A nanobody against a bacterial YCII-related domain

The target is a bacterial protein containing a YCII-related domain. The site is one face of a helix, together with the loop and β-strands beside it.

Target sequence: MNEYALIMRHEDGTKIASPEQMQIWMKQTMDWIGSIAAQNKFVSGTGLPFDDALVVHSNNMVTNGPFGEIKETIGGFVIVKAESAHEAAEFAKGCPVLQGEGNTMEVRRIAKNDGTHQKFKRPL

Starting nanobody (VHH): QVQLQESGGGLVQAGGSLRLSCVASGRSISDSSMVWFRQAPGKERKFVAAIFSGKIIYAESVKGRFTISRDNAKNTVHLQMNSLKPEDTAVYYCHSVQKYDFGAYWGKGTQVTVSS

The predicted pose of the binder on its target:
């Protein structure tokens, strides 16, 4: 059993939808999370609002955020348990963010502090 | 921050009933995902029942015997457990995923022991 980040990439919903539509999307998202939690496979997550965001660059310049182009900006993520990335991707298919054309869910395995898979493992 | 506190566990004979409560503080559970899990010693935590939005789901092992309900006015979720069996013996945990920040919170658990 591994943990996977399901990363939501979309545009700022507050610029394209009414408050009522935003509530509908949030309710649908909570239902989706609830279905994963009912399988004991939800770990955690957070939304990342598009306001009050900055980007710090390697030269220490600070510019307005969030980072990314329209529909490629990270708007939030959840962490789930799955046996594989393909199982995690099946969970991701249920996310309401995918109702928006061009939006994506990126599936990324979270590194374990138990020495599996990664070259940054602790010494033996 | 959300704090969850379970109560209503105890010792009961097979065929008996218990009612568990999970009281949330800090935030409303309205529209939150609320789930009961249980864990027997040395076993993985297992799903029991969930209530979210307009849906209720039960594990097959408890369907027809357990009933989950939500009281938004008291910020409380209940698990009515009827026809209890020794295999229902476990620590029962309340779990919540909160609206907006997707925070996942666990209660400390309440012990349920079903004797023969």

All structures here are computed, and every effect on binding comes from calculation rather than experiment. Numbering runs sequentially along each chain, not by an antibody scheme. Substitutions are always in the binder, and each is made on the template, the best design so far.

1. The first mutant has arginine in place of Phe52 and isoleucine in place of Phe102. Phe52, in CDR2, lies on the target's Asp31, Gly34 and Ser35; Phe102, in CDR3, sits between the target's helix (Met26, Thr29, Met30, Ile33) and strand (Gly45, Thr46). The binder's predicted hold loosens sharply. No reliable pose emerges, perhaps because both aromatic anchors go at once.

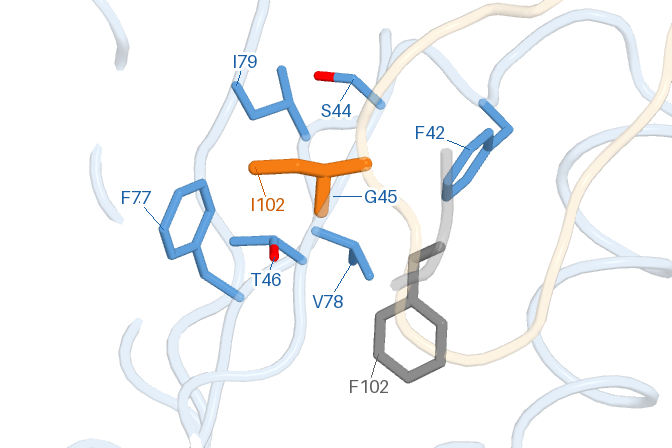
Isoleucine in place of Phe102 near target Gly45, Thr46 and Val78, with the old side chain gray, the new one orange and the target blue. Only one of the repeated predictions is pictured each time, with dashes for its possible hydrogen bonds; a bond that most other predictions lack is treated as absent in the text.

2. Prolines go in place of Val35, which contacts target Ala37, and Tyr100, which contacts target Met26, with alanine in place of Phe52. Following these substitutions, modelled binding is far weaker. The complex is uncertain; alanine covers little of the helix, and either proline could distort the backbone.

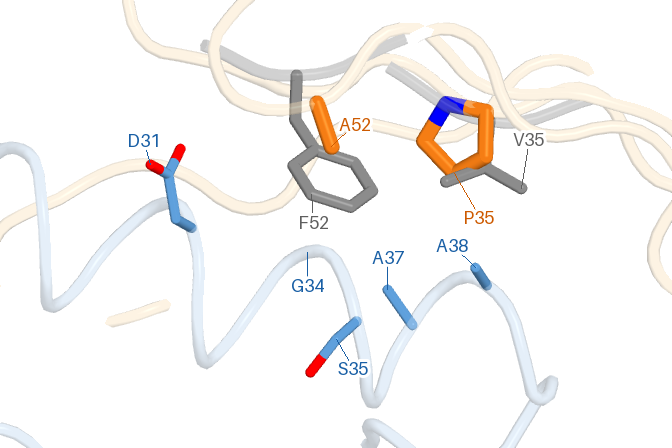
Alanine in place of Phe52 and proline in place of Val35, with target Asp31, Gly34 and Ala37.

3. Here we have leucine in place of Ser33, phenylalanine in place of Val97 and valine in place of Ala104. On the target, Ser33 grazes the helix, Val97 meets Met30, Ile33 and Phe42, and Ala104 rests on Phe42. The combination greatly impairs predicted binding. The binder cannot be placed reliably, and since every side chain grows, crowding is plausible.

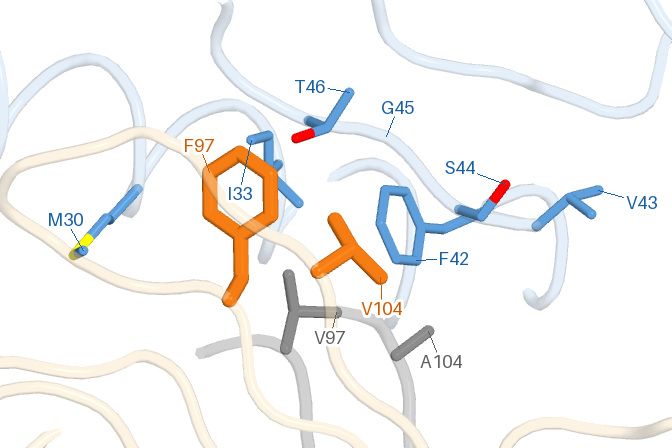
Phenylalanine in place of Val97 and valine in place of Ala104, with target Met30, Ile33 and Phe42.

4. Arginine goes in place of the binder's Asp31, which brushes target Met30, and serine in place of Phe102, between helix and strand. The model suggests the binder may well bind far less avidly. No clear pose results; serine would probably leave the ring's hydrophobic seat empty.

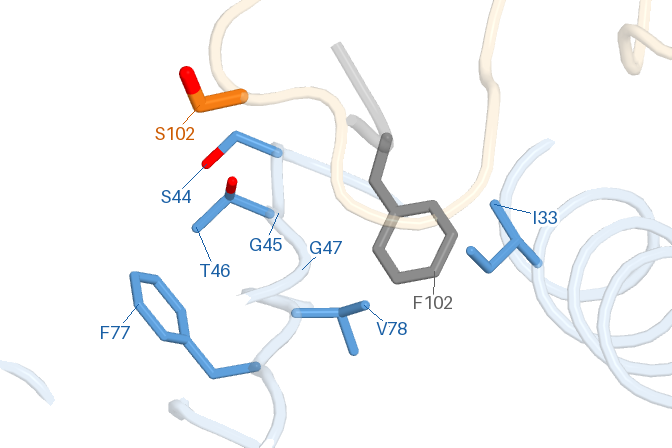
Serine in place of Phe102, with target Ile33, Gly45 and Thr46.

5. This mutant has arginine in place of Ser53, which hydrogen-bonds to target Asp31, and lysine in place of Gly103, which skims target Gly45. In silico, the pair should lower affinity greatly. Arginine might pair with the aspartate, but no dependable pose shows it; either long side chain may lack room.

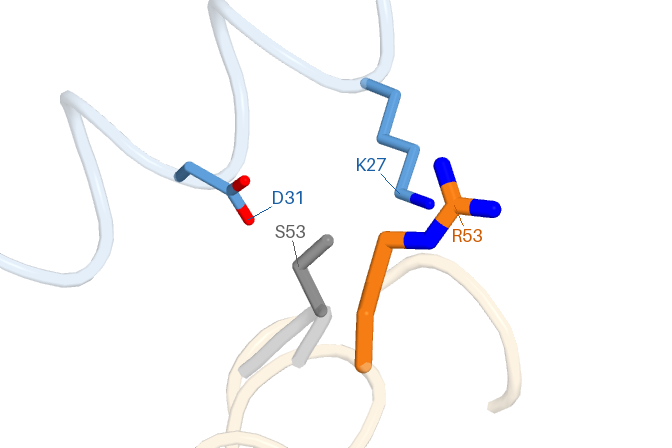
Arginine in place of Ser53, with target Lys27 and Asp31.

6. Isoleucine goes in place of Gly54, which has no steady target contact, and proline in place of Lys99, which lies on target Met26 and Met30. Relative to the template, this is a better predicted binder. Pro99 keeps both methionine contacts, while Ile54 makes no lasting contact. Tyr100 gains a backbone-to-backbone hydrogen bond with target Gly47, and Phe102 reaches target Val78, though Ser53 loses its original hydrogen bond to target Asp31. Proline may set CDR3 against the strand, but neither substitution is tested alone. Both enter the template.

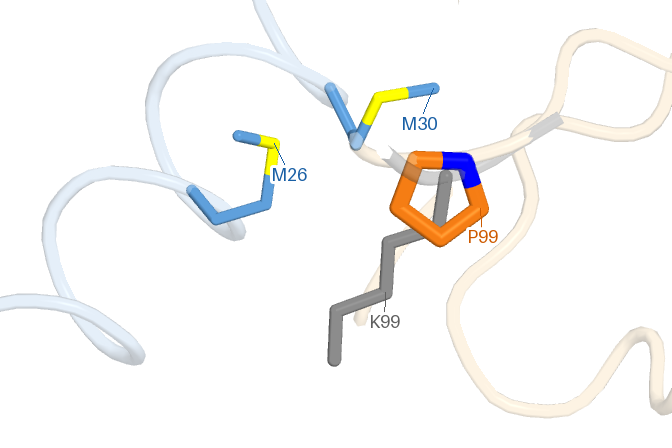
Proline in place of Lys99, with target Met26 and Met30.

7. Next come tyrosine in place of Phe52, on the helix, and proline in place of Tyr100, which touches target Met26 and bonds to target Gly47. The computed hold loosens markedly. Tyr52 keeps the old ring's contacts, whereas Pro100 loses Met26 and merely brushes Gly47. Proline has no backbone NH to donate, making it the likelier cause.

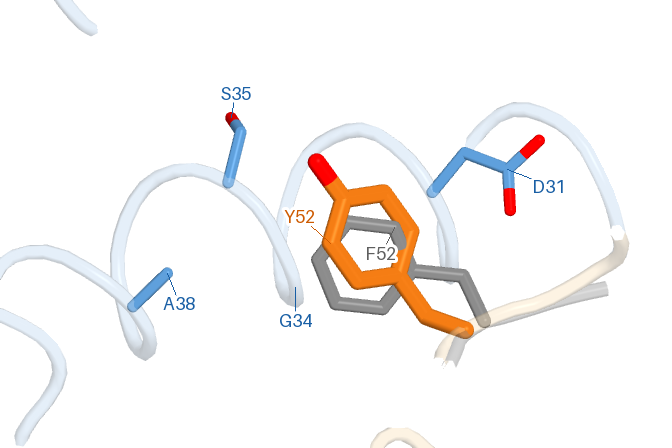
Tyrosine in place of Phe52, with target Asp31, Gly34 and Ser35.

8. Threonine goes in place of Ser33, now hydrogen-bonded to the backbone of target Met30, and tyrosine in place of Asp101, which skims target Gly45 to Gly47. Following this change, predicted binding is much weaker. Thr33 keeps the bond and Tyr101 stays peripheral. However, Phe52, Ser53 and Phe102 lose contacts with target Ser35, Asp31 and Val78 respectively, suggesting that the added bulk shifts the binder.

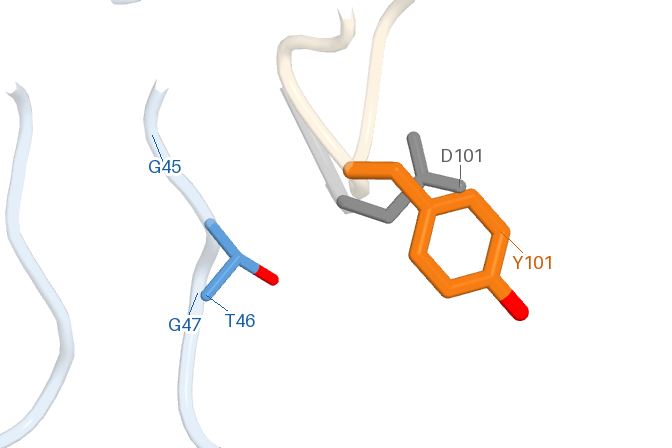
Tyrosine in place of Asp101, with target Gly45, Thr46 and Gly47.

9. This mutant carries isoleucine in place of Gln98, which grazes target Met30, serine in place of the anchoring Phe102, and valine in place of Ala104, against target Phe42. The set severely impairs modelled binding. The pose is undefined, and removal of the ring is again a natural suspect.

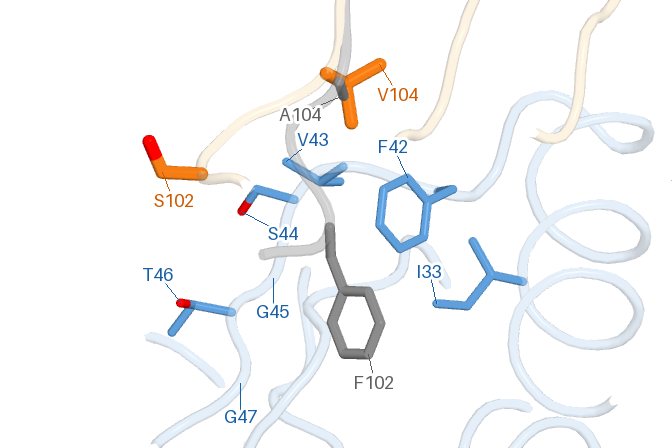
Serine in place of Phe102 and valine in place of Ala104, with target Ile33, Phe42 and Gly45.

10. Alanine goes in place of Ser33, bonded to target Met30, and glutamate in place of Asp101, beside the target strand. By prediction, the binder may well bind much less avidly. Glu101 keeps the same light contacts, but Ala33 has no hydroxyl and loses the hydrogen bond. That may contribute, although the threonine mutant kept the bond and also fared badly.

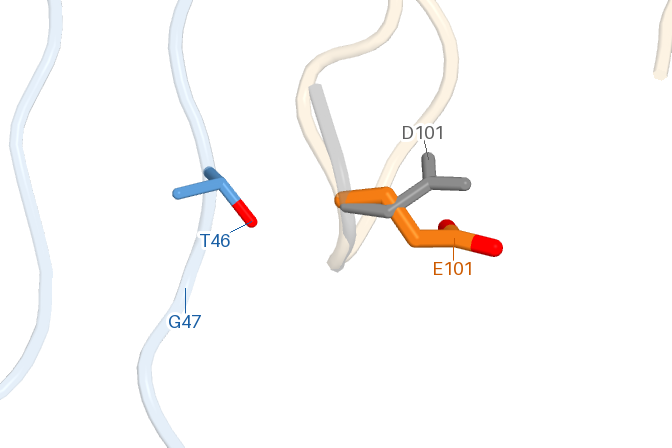
Glutamate in place of Asp101, with target Thr46 and Gly47.

11. We next have lysine in place of Ser33, at the Met30 backbone of the target, and proline in place of Val97, against target Met30, Ile33 and Phe42. In silico, affinity should fall steeply. No convincing complex forms; lysine may be too long here, and proline could bend the base of CDR3.

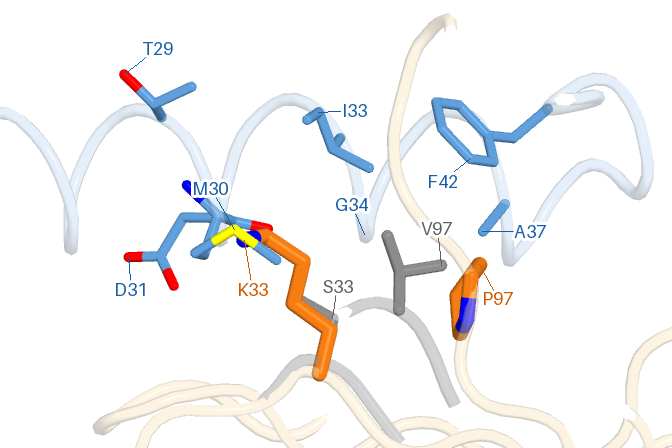
Lysine in place of Ser33 and proline in place of Val97, with target Met30, Ile33 and Phe42.

12. Methionine goes in place of His95, which grazes target Ala37, and leucine in place of Phe102, whose reach in this template includes target Met8 and Val78. Relative to the template, this is a far poorer predicted binder. Met95 remains marginal. Leu102 keeps target Met30, Ile33, Gly45 and Thr46 but loses Met8, Met26, Thr29 and Val78, and Tyr100 loses its backbone bond. Hydrogen bonds gained from Arg45 to target Asn40 and from Ser53 to target Asp31 do not compensate. Leucine seems too small to fill the space.

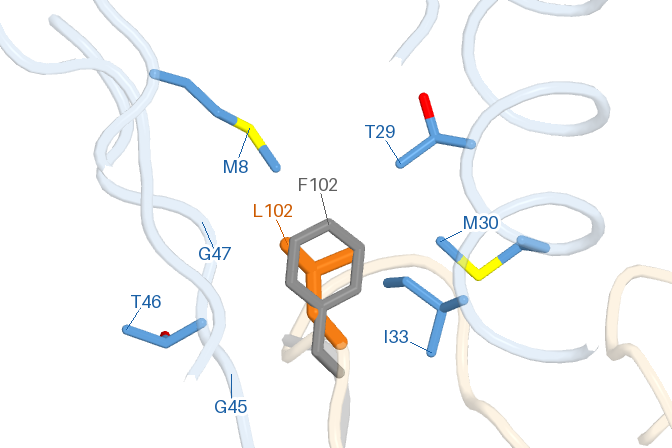
Leucine in place of Phe102, with target Met8, Thr29, Met30 and Ile33.

13. This mutant has glycine in place of Ser33, bonded to target Met30, and asparagine in place of Ser53, which has a backbone hydrogen bond with target Asp31. The predicted hold loosens greatly. With no trustworthy pose, I can only suggest the lost Ser33 hydroxyl or a more flexible backbone.

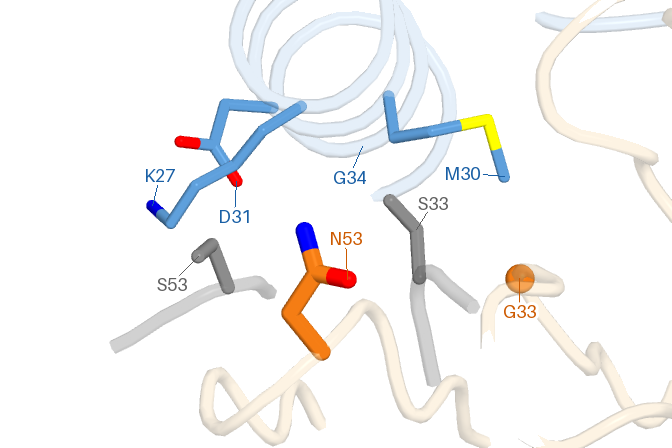
Glycine in place of Ser33 and asparagine in place of Ser53, with target Met30 and Asp31.

14. Aspartate goes in place of Ala50, which brushes target Ala38, and arginine in place of Tyr100, at target Met26 and Gly47. Following these substitutions, computed binding is far weaker. The placement is unresolved, possibly because both put charge against nonpolar surface.

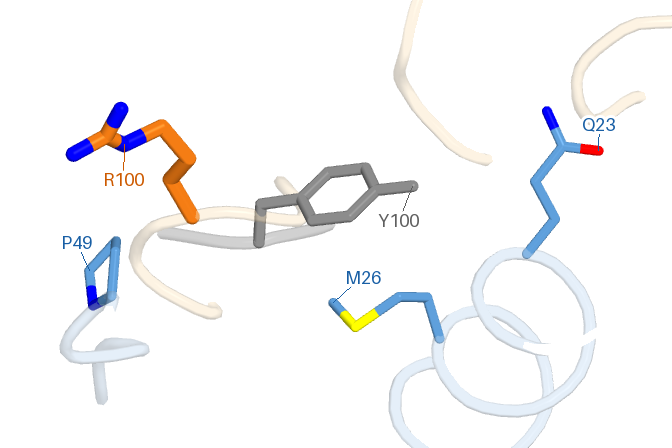
Arginine in place of Tyr100, with target Gln23 and Met26.

15. Here we have proline in place of Ser53, leucine in place of Ile57 and methionine in place of Gln98. On the target, Ser53 has its backbone bond with Asp31, while Ile57 grazes Ala38 and Gln98 grazes Met30. The combination greatly improves predicted binding. Pro53 now lies against target Lys27 and Met30, Leu57 has no steady contact, and Met98 stays marginal. Ile54 gains target Lys27 and Gln28, and Val35 gains target Ala38, though Phe102 leaves target Met26. Proline may shape CDR2 to lie along the helix, but its share is not isolated. All three enter the template.

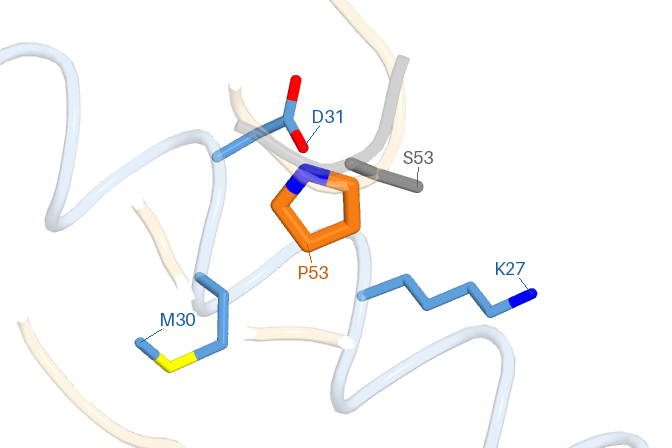
Proline in place of Ser53, with target Lys27, Met30 and Asp31.

16. Valine goes in place of the binder's Asp31, serine in place of Phe52 and glutamine in place of Pro53. That aspartate now hydrogen-bonds to target Gln23 and touches target Lys27, while the other two cover the helix. The model suggests the binder may well bind far less avidly. No firm pose remains, probably because so much helix contact goes together.

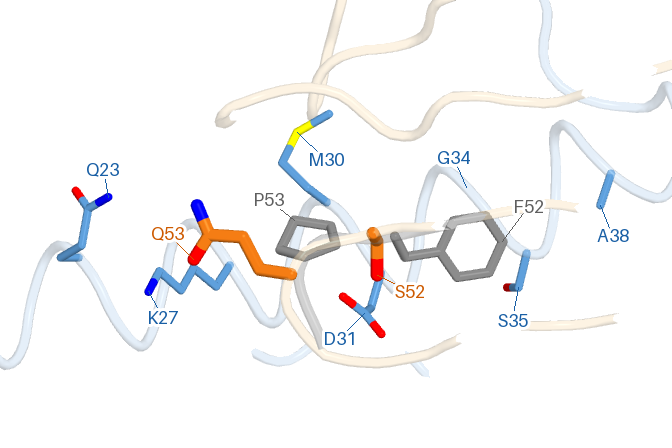
Serine in place of Phe52 and glutamine in place of Pro53, with target Lys27, Asp31 and Gly34.

17. This mutant has glycine in place of Val97, against target Met30, Ile33 and Phe42, and leucine in place of Pro99, on target Met26 and Met30. In silico, affinity should drop sharply. The complex is poorly defined; glycine removes hydrophobic contact, and both substitutions could slacken CDR3.

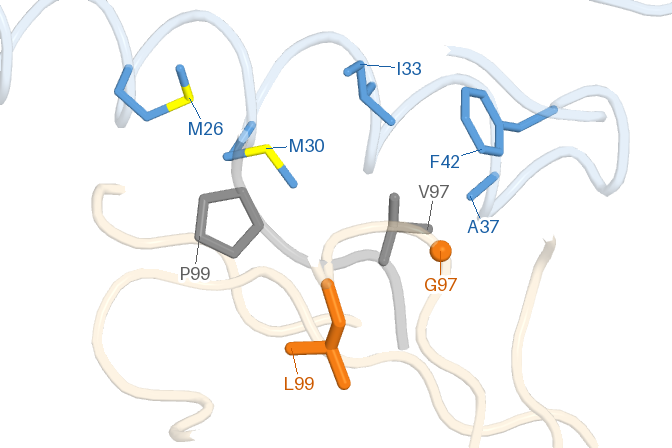
Glycine in place of Val97 and leucine in place of Pro99, with target Met26, Met30 and Ile33.

18. Glutamine goes in place of Phe52, over target Gly34, and leucine in place of Asp101, at the edge of the target strand. Relative to the template, this is a much poorer predicted binder. No pose is credible. Glycine leaves a flat patch on the helix that a ring may cover better than a flexible polar chain.

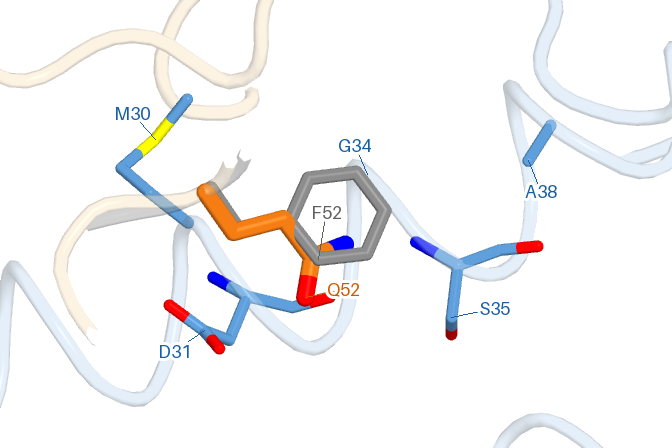
Glutamine in place of Phe52, with target Asp31, Gly34 and Ser35.

19. Asparagine goes in place of Phe52, on the helix, and tyrosine in place of Phe102, which reaches target Ile33 and Val78. The modelled hold loosens drastically. The binder finds no settled position; the hydroxyl may be unwelcome in a hydrophobic recess, but losing Phe52 could suffice.

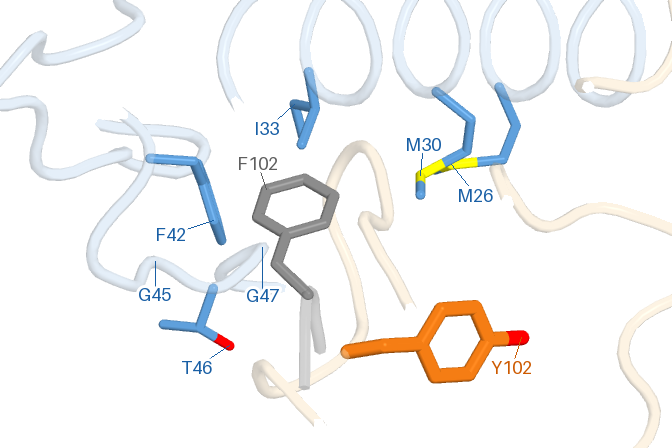
Tyrosine in place of Phe102, with target Met30, Ile33 and Gly45.

The best design is mutant 15, with Pro53, Ile54, Leu57, Met98 and Pro99. Its modelled interface is confident, and its predicted binding is far better than the starting nanobody's.

Final sequence: QVQLQESGGGLVQAGGSLRLSCVASGRSISDSSMVWFRQAPGKERKFVAAIFPIKILYAESVKGRFTISRDNAKNTVHLQMNSLKPEDTAVYYCHSVMPYDFGAYWGKGTQVTVSS

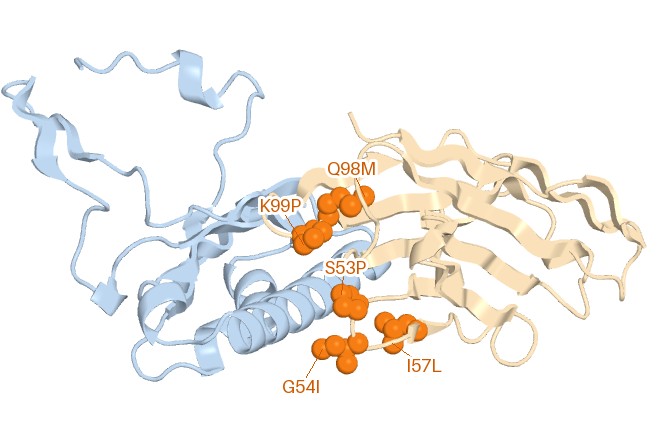
The final complex, with the target pale blue, the binder pale orange and side chains that differ from the start as orange spheres.

The predictions favor hydrophobic cover of this target's helix and the recess beside it. In CDR3, that means Phe102 between helix and strand, compact Val97 and Ala104 at target Phe42, Pro99 on the target methionines, and Tyr100 bonding to target Gln23 and the Gly47 backbone. In CDR2, they favor Phe52 over target Gly34, with Pro53 and Ile54 near target Lys27 and the backbones of Ile54 and Lys55 bonding to target Asp31. The binder's own Asp31 and Ser33 add hydrogen bonds to target Gln23 and Met30, while Val35, Phe37 and Phe47 gather around target Ala38.

They disfavor replacing Phe52 or Phe102, adding bulk or charge at close contacts, and putting proline at 100, where the backbone hydrogen-bonds. Every mutant combines substitutions, so these preferences for single positions remain inferences.